# Fitting a minibinder to a methionine-rich helical surface

Methionine is greasy and flexible, and glycine leaves hollows along a helix. This site on a DUF2383 domain-containing protein from Clostridia was rich in both, with charged residues scattered among them. A binder had to cover a pliable nonpolar surface without stranding those charges.

Target sequence: MENNDTVKLLIECNSGIKMGEDAIKKVLPRTKSRDMREALESTKNTHASLADEAHAELKNAGATTKDPHPIARMMSGMKIRTKMMMNPSDKTVAHLMTDGCDMGIKSIYSYLNEYPKASRASVDIAKRLIASEEYLEAKMRKHL

Starting binder, a 71-residue minibinder: HDDDESDDDLARRLRELVERLKKMAKNGDADPDEFEEVADEFEKLLRRNDISPEFRREVEEELEELFPFFV

This is the structural model for those sequences.
């Protein structure tokens, strides 16, 4: 029998990673500050690497990577497009990313509490995702 | 008589779309194709330059509360 907590944690983390990648891709073309662009690119690359690790662990567990929250992902995309259309600025980017990182950190800790039997490898992926979120949020603060 | 109707119609249409989006947000089994159609129409209406600044701010506040997301 497969470890359900490991699979559930990785599926939720992968869903969040994909949503985060989408958000970064949507704001990046309109972000002007060099230090903001560099932080966004670095975080996007870290997200891609963590997605590869999550895919490998899900494959090892014999599980699929189907997104459990496709409507939430679409709603997130709409919110970001609308906010950028109405108020295109580095300040808007900083507010969006800060809000998204706060929600990401909160969600990942909630998943860790919900899935306490998850493997050490899956917990490591989740904690490194939290660290990536904290890094990006810190880089956004002076642009608020 | 006919110069105020388009502003009232636009505001009513945007409120209707916001209410539909709210319903989809609360409904976990909402149709993705329906969402895209509503979102596309909403974005088209928001591009109109005859939206009052006050109403635009109201819509923006509702979106802020409606669609939490994470990065």

At the start, the binder's second and third helices lay along the target helix carrying M74, M75, M78, T82, M85 and M86. The binder's tail, F67 to V71, ran past target K79 toward a glycine-rich patch. All structures and binding changes here were computed, and none was measured in the lab.

## Mutant 1: F67Y

F67Y decreased predicted affinity. In the binder's tail, F67 had rested against target M75, its backbone hydrogen-bonded to K79. The mutant could not be placed reliably, so the cause was uncertain, but tyrosine's added hydroxyl may have suited this spot poorly.

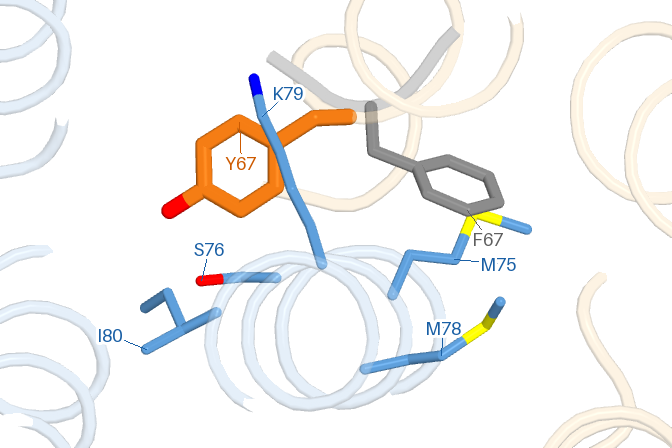
F67Y laid onto the earlier pose near target M75, M78 and K79, with the old side chain gray, the new one orange and target residues blue. These views use one predicted model apiece and draw its polar contacts as dashes; the description keeps to bonds found in a majority of the models.

## Mutant 2: P32S

Predicted affinity fell with P32S. The proline, in the binder's second helix, had touched target I71 and M74. No dependable complex emerged with serine, which plausibly lacked both the ring's nonpolar surface and its rigidity.

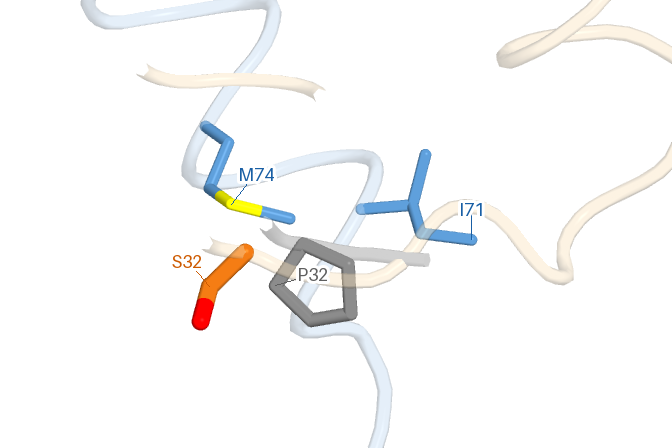
P32S beside target I71 and M74.

## Mutant 3: F55L+R56K

F55L+R56K increased predicted affinity and became the best design so far. Both positions lay in the binder's third helix, where neither residue at 55 touched the target consistently. K56 kept arginine's contact with target M86 and added a hydrogen bond to its backbone. Farther off, binder F70 gained a backbone hydrogen bond with target G20 and a contact with L129. The lysine offered the more direct explanation, but neither replacement was tested alone.

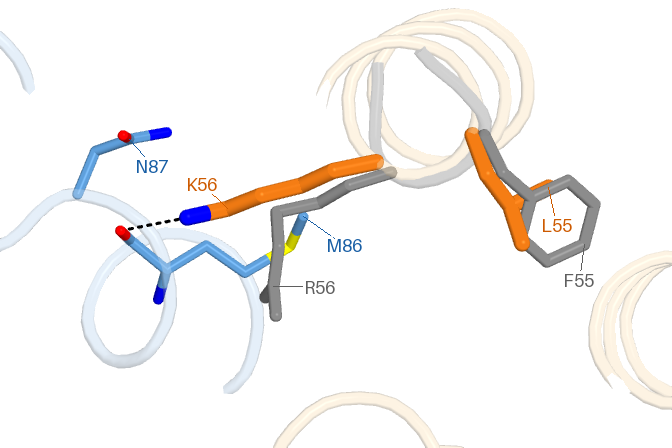
F55L+R56K near target M86 and N87.

## Mutant 4: F67V

With F67V, predicted affinity dropped sharply. The binder's phenylalanine now lay against target M75, M78 and K79, and without it the binding mode became uncertain. Valine is nonpolar too, but was probably too short to span those side chains.

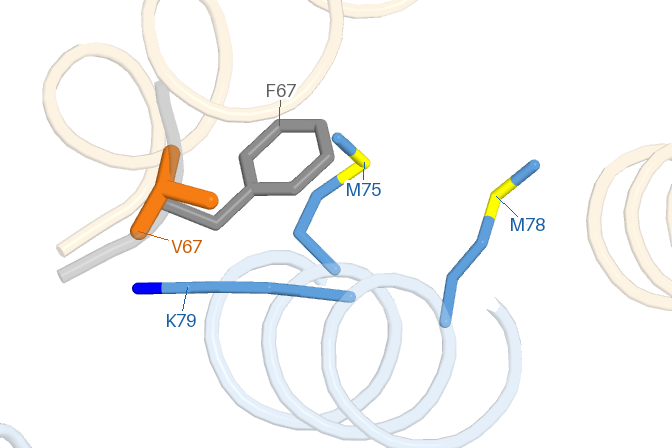
F67V among target M75, M78 and K79.

## Mutant 5: G28Y+F69K

G28Y+F69K caused a large decrease in predicted affinity. Binder G28, in a loop, had only grazed target I71, whereas F69 in the tail had nestled among target S76, K79, I80, L96 and G100. No reliable placement was found. Putting a positive charge into that largely nonpolar pocket, beside K79, looked costly, although losing the loop glycine could also have mattered.

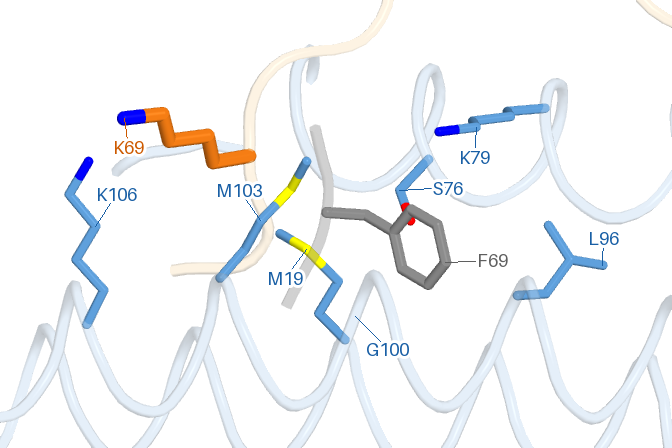
F69K near target S76, K79, L96 and G100.

## Mutant 6: E36Q

Predicted affinity rose with E36Q, which was carried forward. Removing this charge from the binder's second helix left the position only brushing target M74. The backbone hydrogen bond to target K79 passed from binder F67 to L66, and binder A25 lost contact with target M75. A neutral amide may be easier to accommodate beside methionine, but the contacts did not clearly explain the gain.

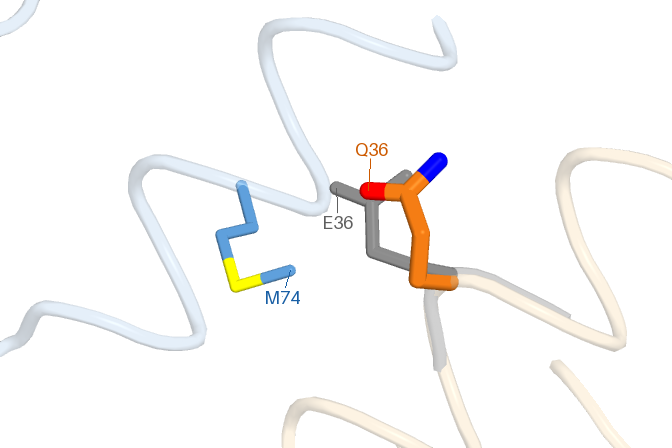
E36Q next to target M74.

## Mutant 7: F67Y

On this newer background, F67Y lowered predicted affinity. Where phenylalanine had met target M75, M78 and K79, tyrosine merely skimmed M75. Binder F69 also lost contact with K79, and F70 lost its backbone bond with target G20. New contacts around target I71 and M74 apparently could not offset a less well seated tail.

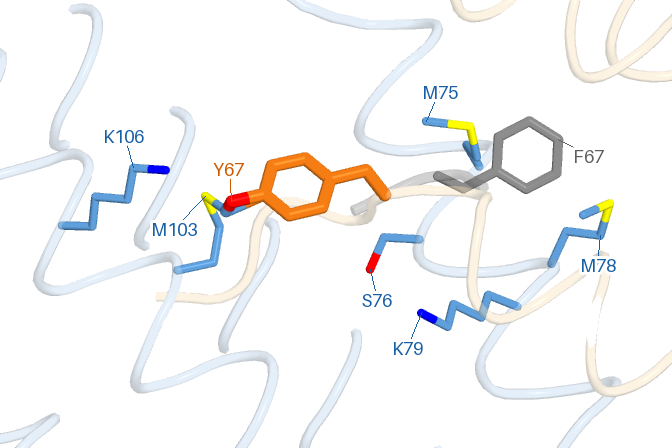
F67Y near target M75, M78 and K79.

## Mutant 8: A30P+E64D

A30P+E64D raised predicted affinity, and both replacements joined the best design so far. In a binder loop, P30 made firm contact with target I71, which alanine had only grazed. In the third helix, D64 preserved the salt bridge with target K83 and the backbone hydrogen bond to K79, while the shorter acid no longer sat close to target D99. Better nonpolar contact and less charge repulsion were both plausible, and their contributions could not be separated.

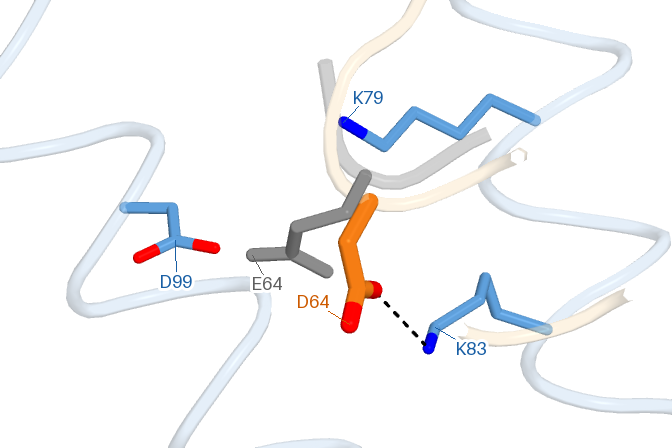
E64D with target K79, K83 and D99.

## Mutant 9: F42V

F42V cut predicted affinity substantially. This residue in the binder's second helix had leaned on target T82, while valine touched M78 instead. Binder A39 and L63 also met M78, but K56 and L66 lost their hydrogen bonds to the target. Removing the large ring probably changed how the binder's helices sat against the site.

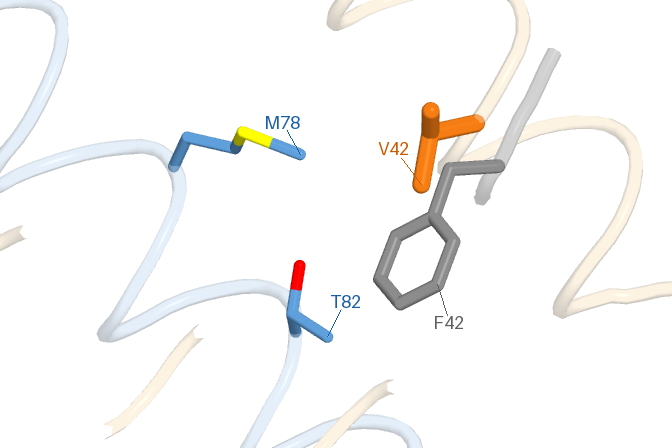
F42V near target M78 and T82.

## Mutant 10: F70A+V71Q

Predicted affinity fell steeply for F70A+V71Q. Binder F70 had covered target G16, G104, S107, I108 and L129, and V71 had fitted among target G20, I24, M97, G100 and C101. Their backbones had bonded to those of G20 and G100, respectively. The mutant gave no trustworthy complex. Either the missing ring or a longer, polar residue in valine's hollow could have been responsible.

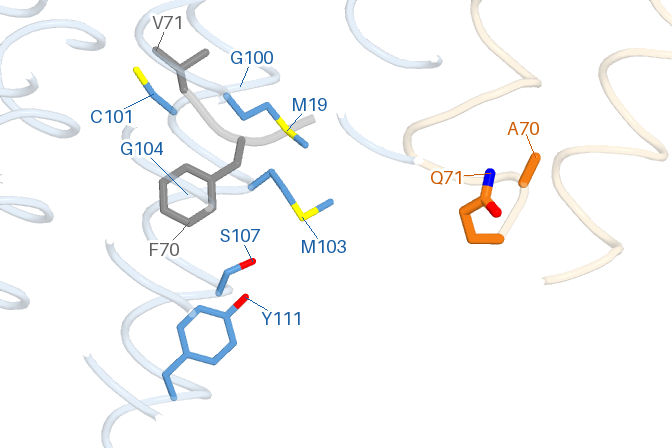
F70A+V71Q laid onto the earlier pose near target G100, C101, G104 and S107.

## Mutant 11: F42V+F67Y

Combining F42V+F67Y greatly decreased predicted affinity. Binder V42 again met target M78 rather than T82, and Y67 touched target A72 and M75 while giving up M78 and K79. Binder E60 gained a salt bridge with target K83, but K56 lost its hydrogen bond to M86. Each replacement had been unfavorable alone, and pairing them brought no rescue.

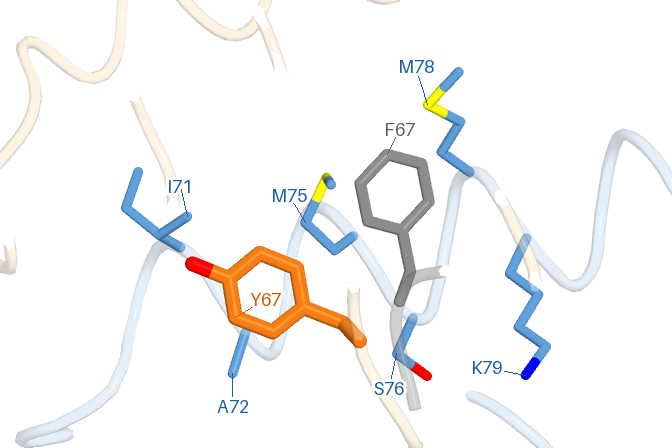
F67Y near target A72, M75, M78 and K79.

## Mutant 12: A25L+E60M

A25L+E60M brought a marked decrease in predicted affinity. L25, in the binder's first helix, reached target M75, where alanine had made no lasting contact. In the third helix, M60 traded glutamate's hydrogen bond with target N87 for contacts with T82 and K83, while retaining M86. However, binder L21, P32 and L46 lost target M78, M74 and M85, respectively. Added bulk at either position may have displaced these neighbors.

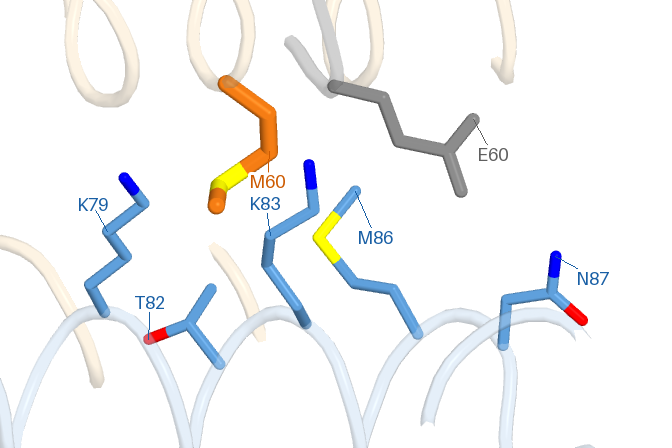
E60M beside target T82, K83, M86 and N87.

## Mutant 13: E60R+D64S

Predicted affinity was much lower with E60R+D64S. Binder E60 had touched target M86 and hydrogen-bonded to N87, while D64 had paired with K83. The mutant's position was unresolved. Removing both acids and adding an arginine near target K79 and K83 could have turned attraction into repulsion.

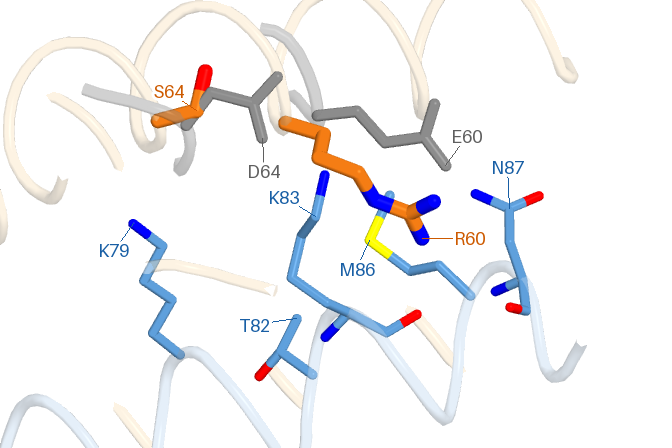
E60R+D64S laid onto the earlier pose near target K79, K83, M86 and N87.

## Mutant 14: D64E+F67V

D64E+F67V sharply reduced predicted affinity. It restored the longer acid opposite target K83 and removed the binder ring that covered M75, M78 and K79, leaving no convincing complex. F67V had been similarly damaging alone and was the likelier cause, since glutamate had been compatible with earlier complexes.

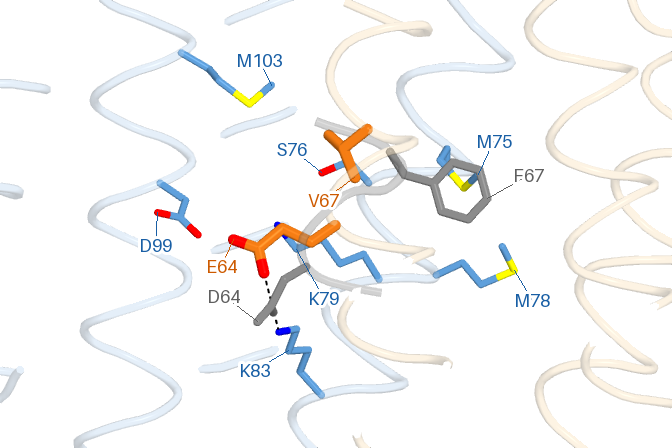
D64E+F67V near target M75, M78, K79, K83 and D99.

## Mutant 15: F70A

F70A left predicted affinity essentially unchanged and was not adopted. Alanine gave up the ring's contacts with target G16, G104, S107, I108 and L129, yet kept the backbone hydrogen bond with G20. Despite its extensive contacts, the ring appeared dispensable. This pointed to V71Q as the main problem in mutant 10.

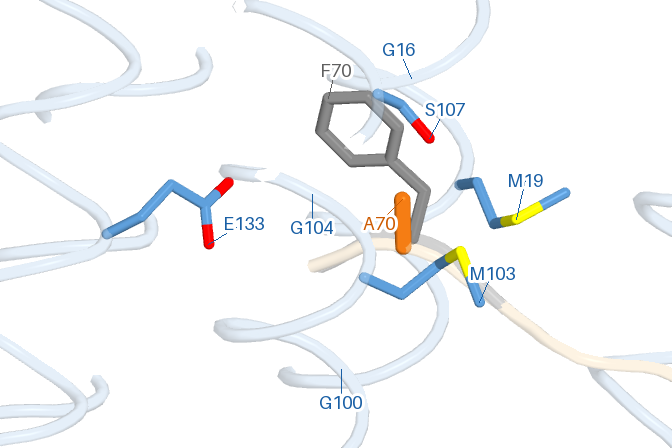
F70A near target G16, G104 and S107.

## Mutant 16: A39I+R47P

A large loss of predicted affinity followed A39I+R47P, both in the binder's second helix. I39 pressed against target M74 and M78, where alanine had only brushed M78, while P47 nearly lost arginine's contact with target M85. Binder P32 and F35 came away from M74 and M78, respectively. Crowding by isoleucine and helix distortion by proline were both credible causes.

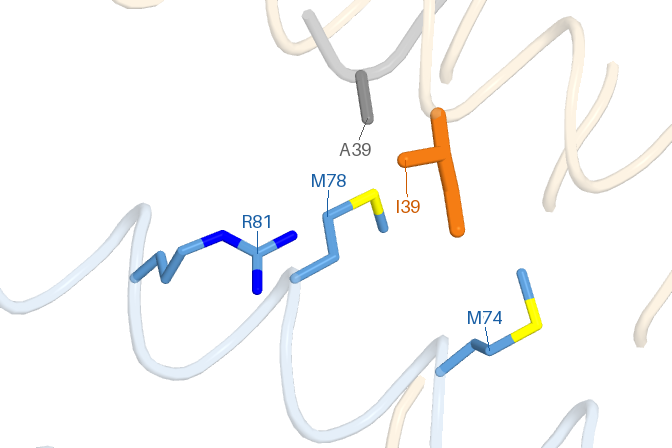
A39I near target M74, M78 and R81.

## Mutant 17: E60M

E60M alone increased predicted affinity and was kept. The binder's methionine lay across target T82, K83 and M86, apparently more than repaying the lost hydrogen bond to N87. Its flexible, nonpolar chain suited a surface of methionine, threonine methyl and lysine carbons. Binder E43 gained a hydrogen bond to T82, and A39 and L63 met target M78, although F67 lost it. The result implicated A25L, alone or in combination, in the decrease seen with mutant 12.

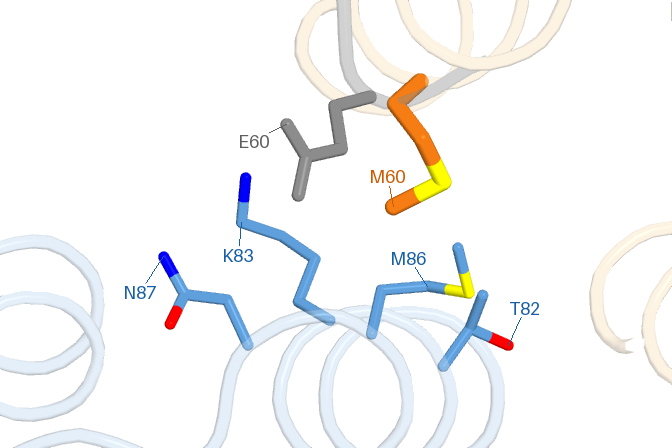
E60M with target T82, K83, M86 and N87.

## Mutant 18: A39I

Predicted affinity decreased greatly with A39I. Binder A39 already touched target M78. Isoleucine added M74, but binder P32 lost target I71 and M74, and F35 lost M78. The pattern echoed mutant 16 without the proline, suggesting that the branched side chain wedged the helices apart.

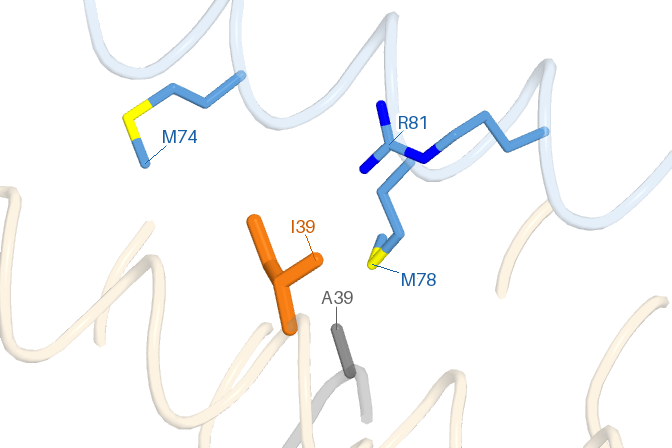
A39I against target M74 and M78, with R81 nearby.

## Mutant 19: R47I+F67Y

R47I+F67Y lowered predicted affinity considerably. Binder I47 kept the contact with target M85, and Y67 added target S76 and M103 to M75 and K79. However, the binder shifted, pulling L21 and F35 off target M78 and P32 off M74. Tyrosine's earlier results made it suspect, though R47I was never tested alone.

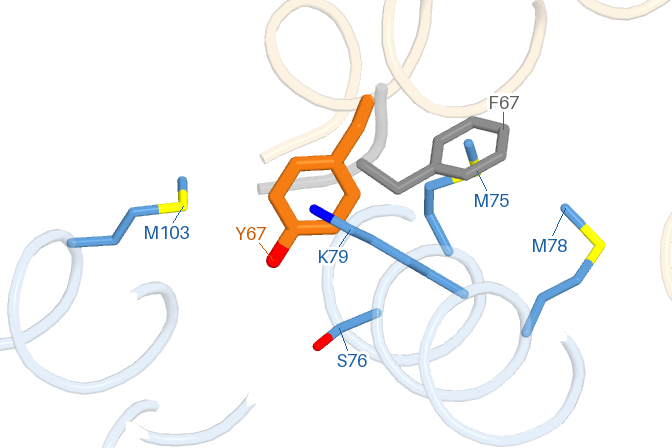
F67Y near target M75, S76, K79 and M103.

## What this target wants from a binder

The best design overall was mutant 17, carrying A30P+E36Q+F55L+R56K+E60M+E64D. Its interface was modelled with confidence, and its predicted affinity was far above that of the start.

Final binder: HDDDESDDDLARRLRELVERLKKMAKNGDPDPDEFQEVADEFEKLLRRNDISPELKREVMEELDELFPFFV

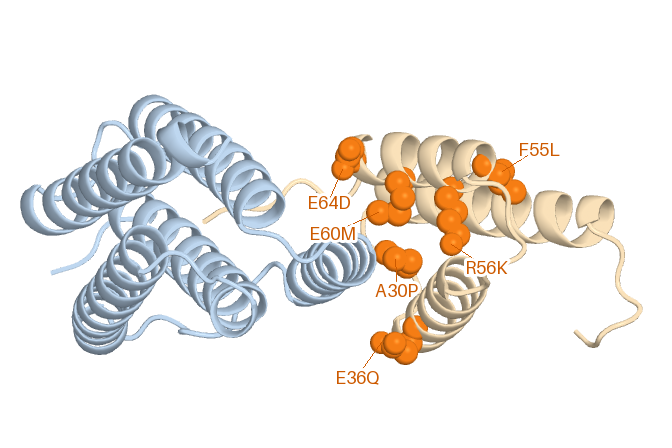
The final complex, with the target pale blue, the binder pale orange and side chains that differ from the start as orange spheres.

The predictions favored close nonpolar coverage of the target's methionine-rich helix. On the binder, this meant P32 and F35 near target M74, a small A39 and a large F42 against M78, and methionine at 60 across T82, K83 and M86. In the tail, they favored phenylalanine at 67 and small, nonpolar valine at 71. F69 filled a largely nonpolar pocket, although it was never changed alone, while position 70 tolerated alanine with its backbone bond intact.

Around this core, the predictions favored neutral glutamine at 36 and, as parts of paired replacements, proline at 30, lysine at 56 and a short acid at 64 facing target K83. They argued against tyrosine or valine at 67, serine at 32, shrinking 42 and enlarging 39. Less directly, they discouraged bulk at 25, charge at 69, a polar residue at 71 and positive charge facing the target's lysines. Added contacts were a poor guide to predicted affinity when they came at the expense of the neighbors' fit.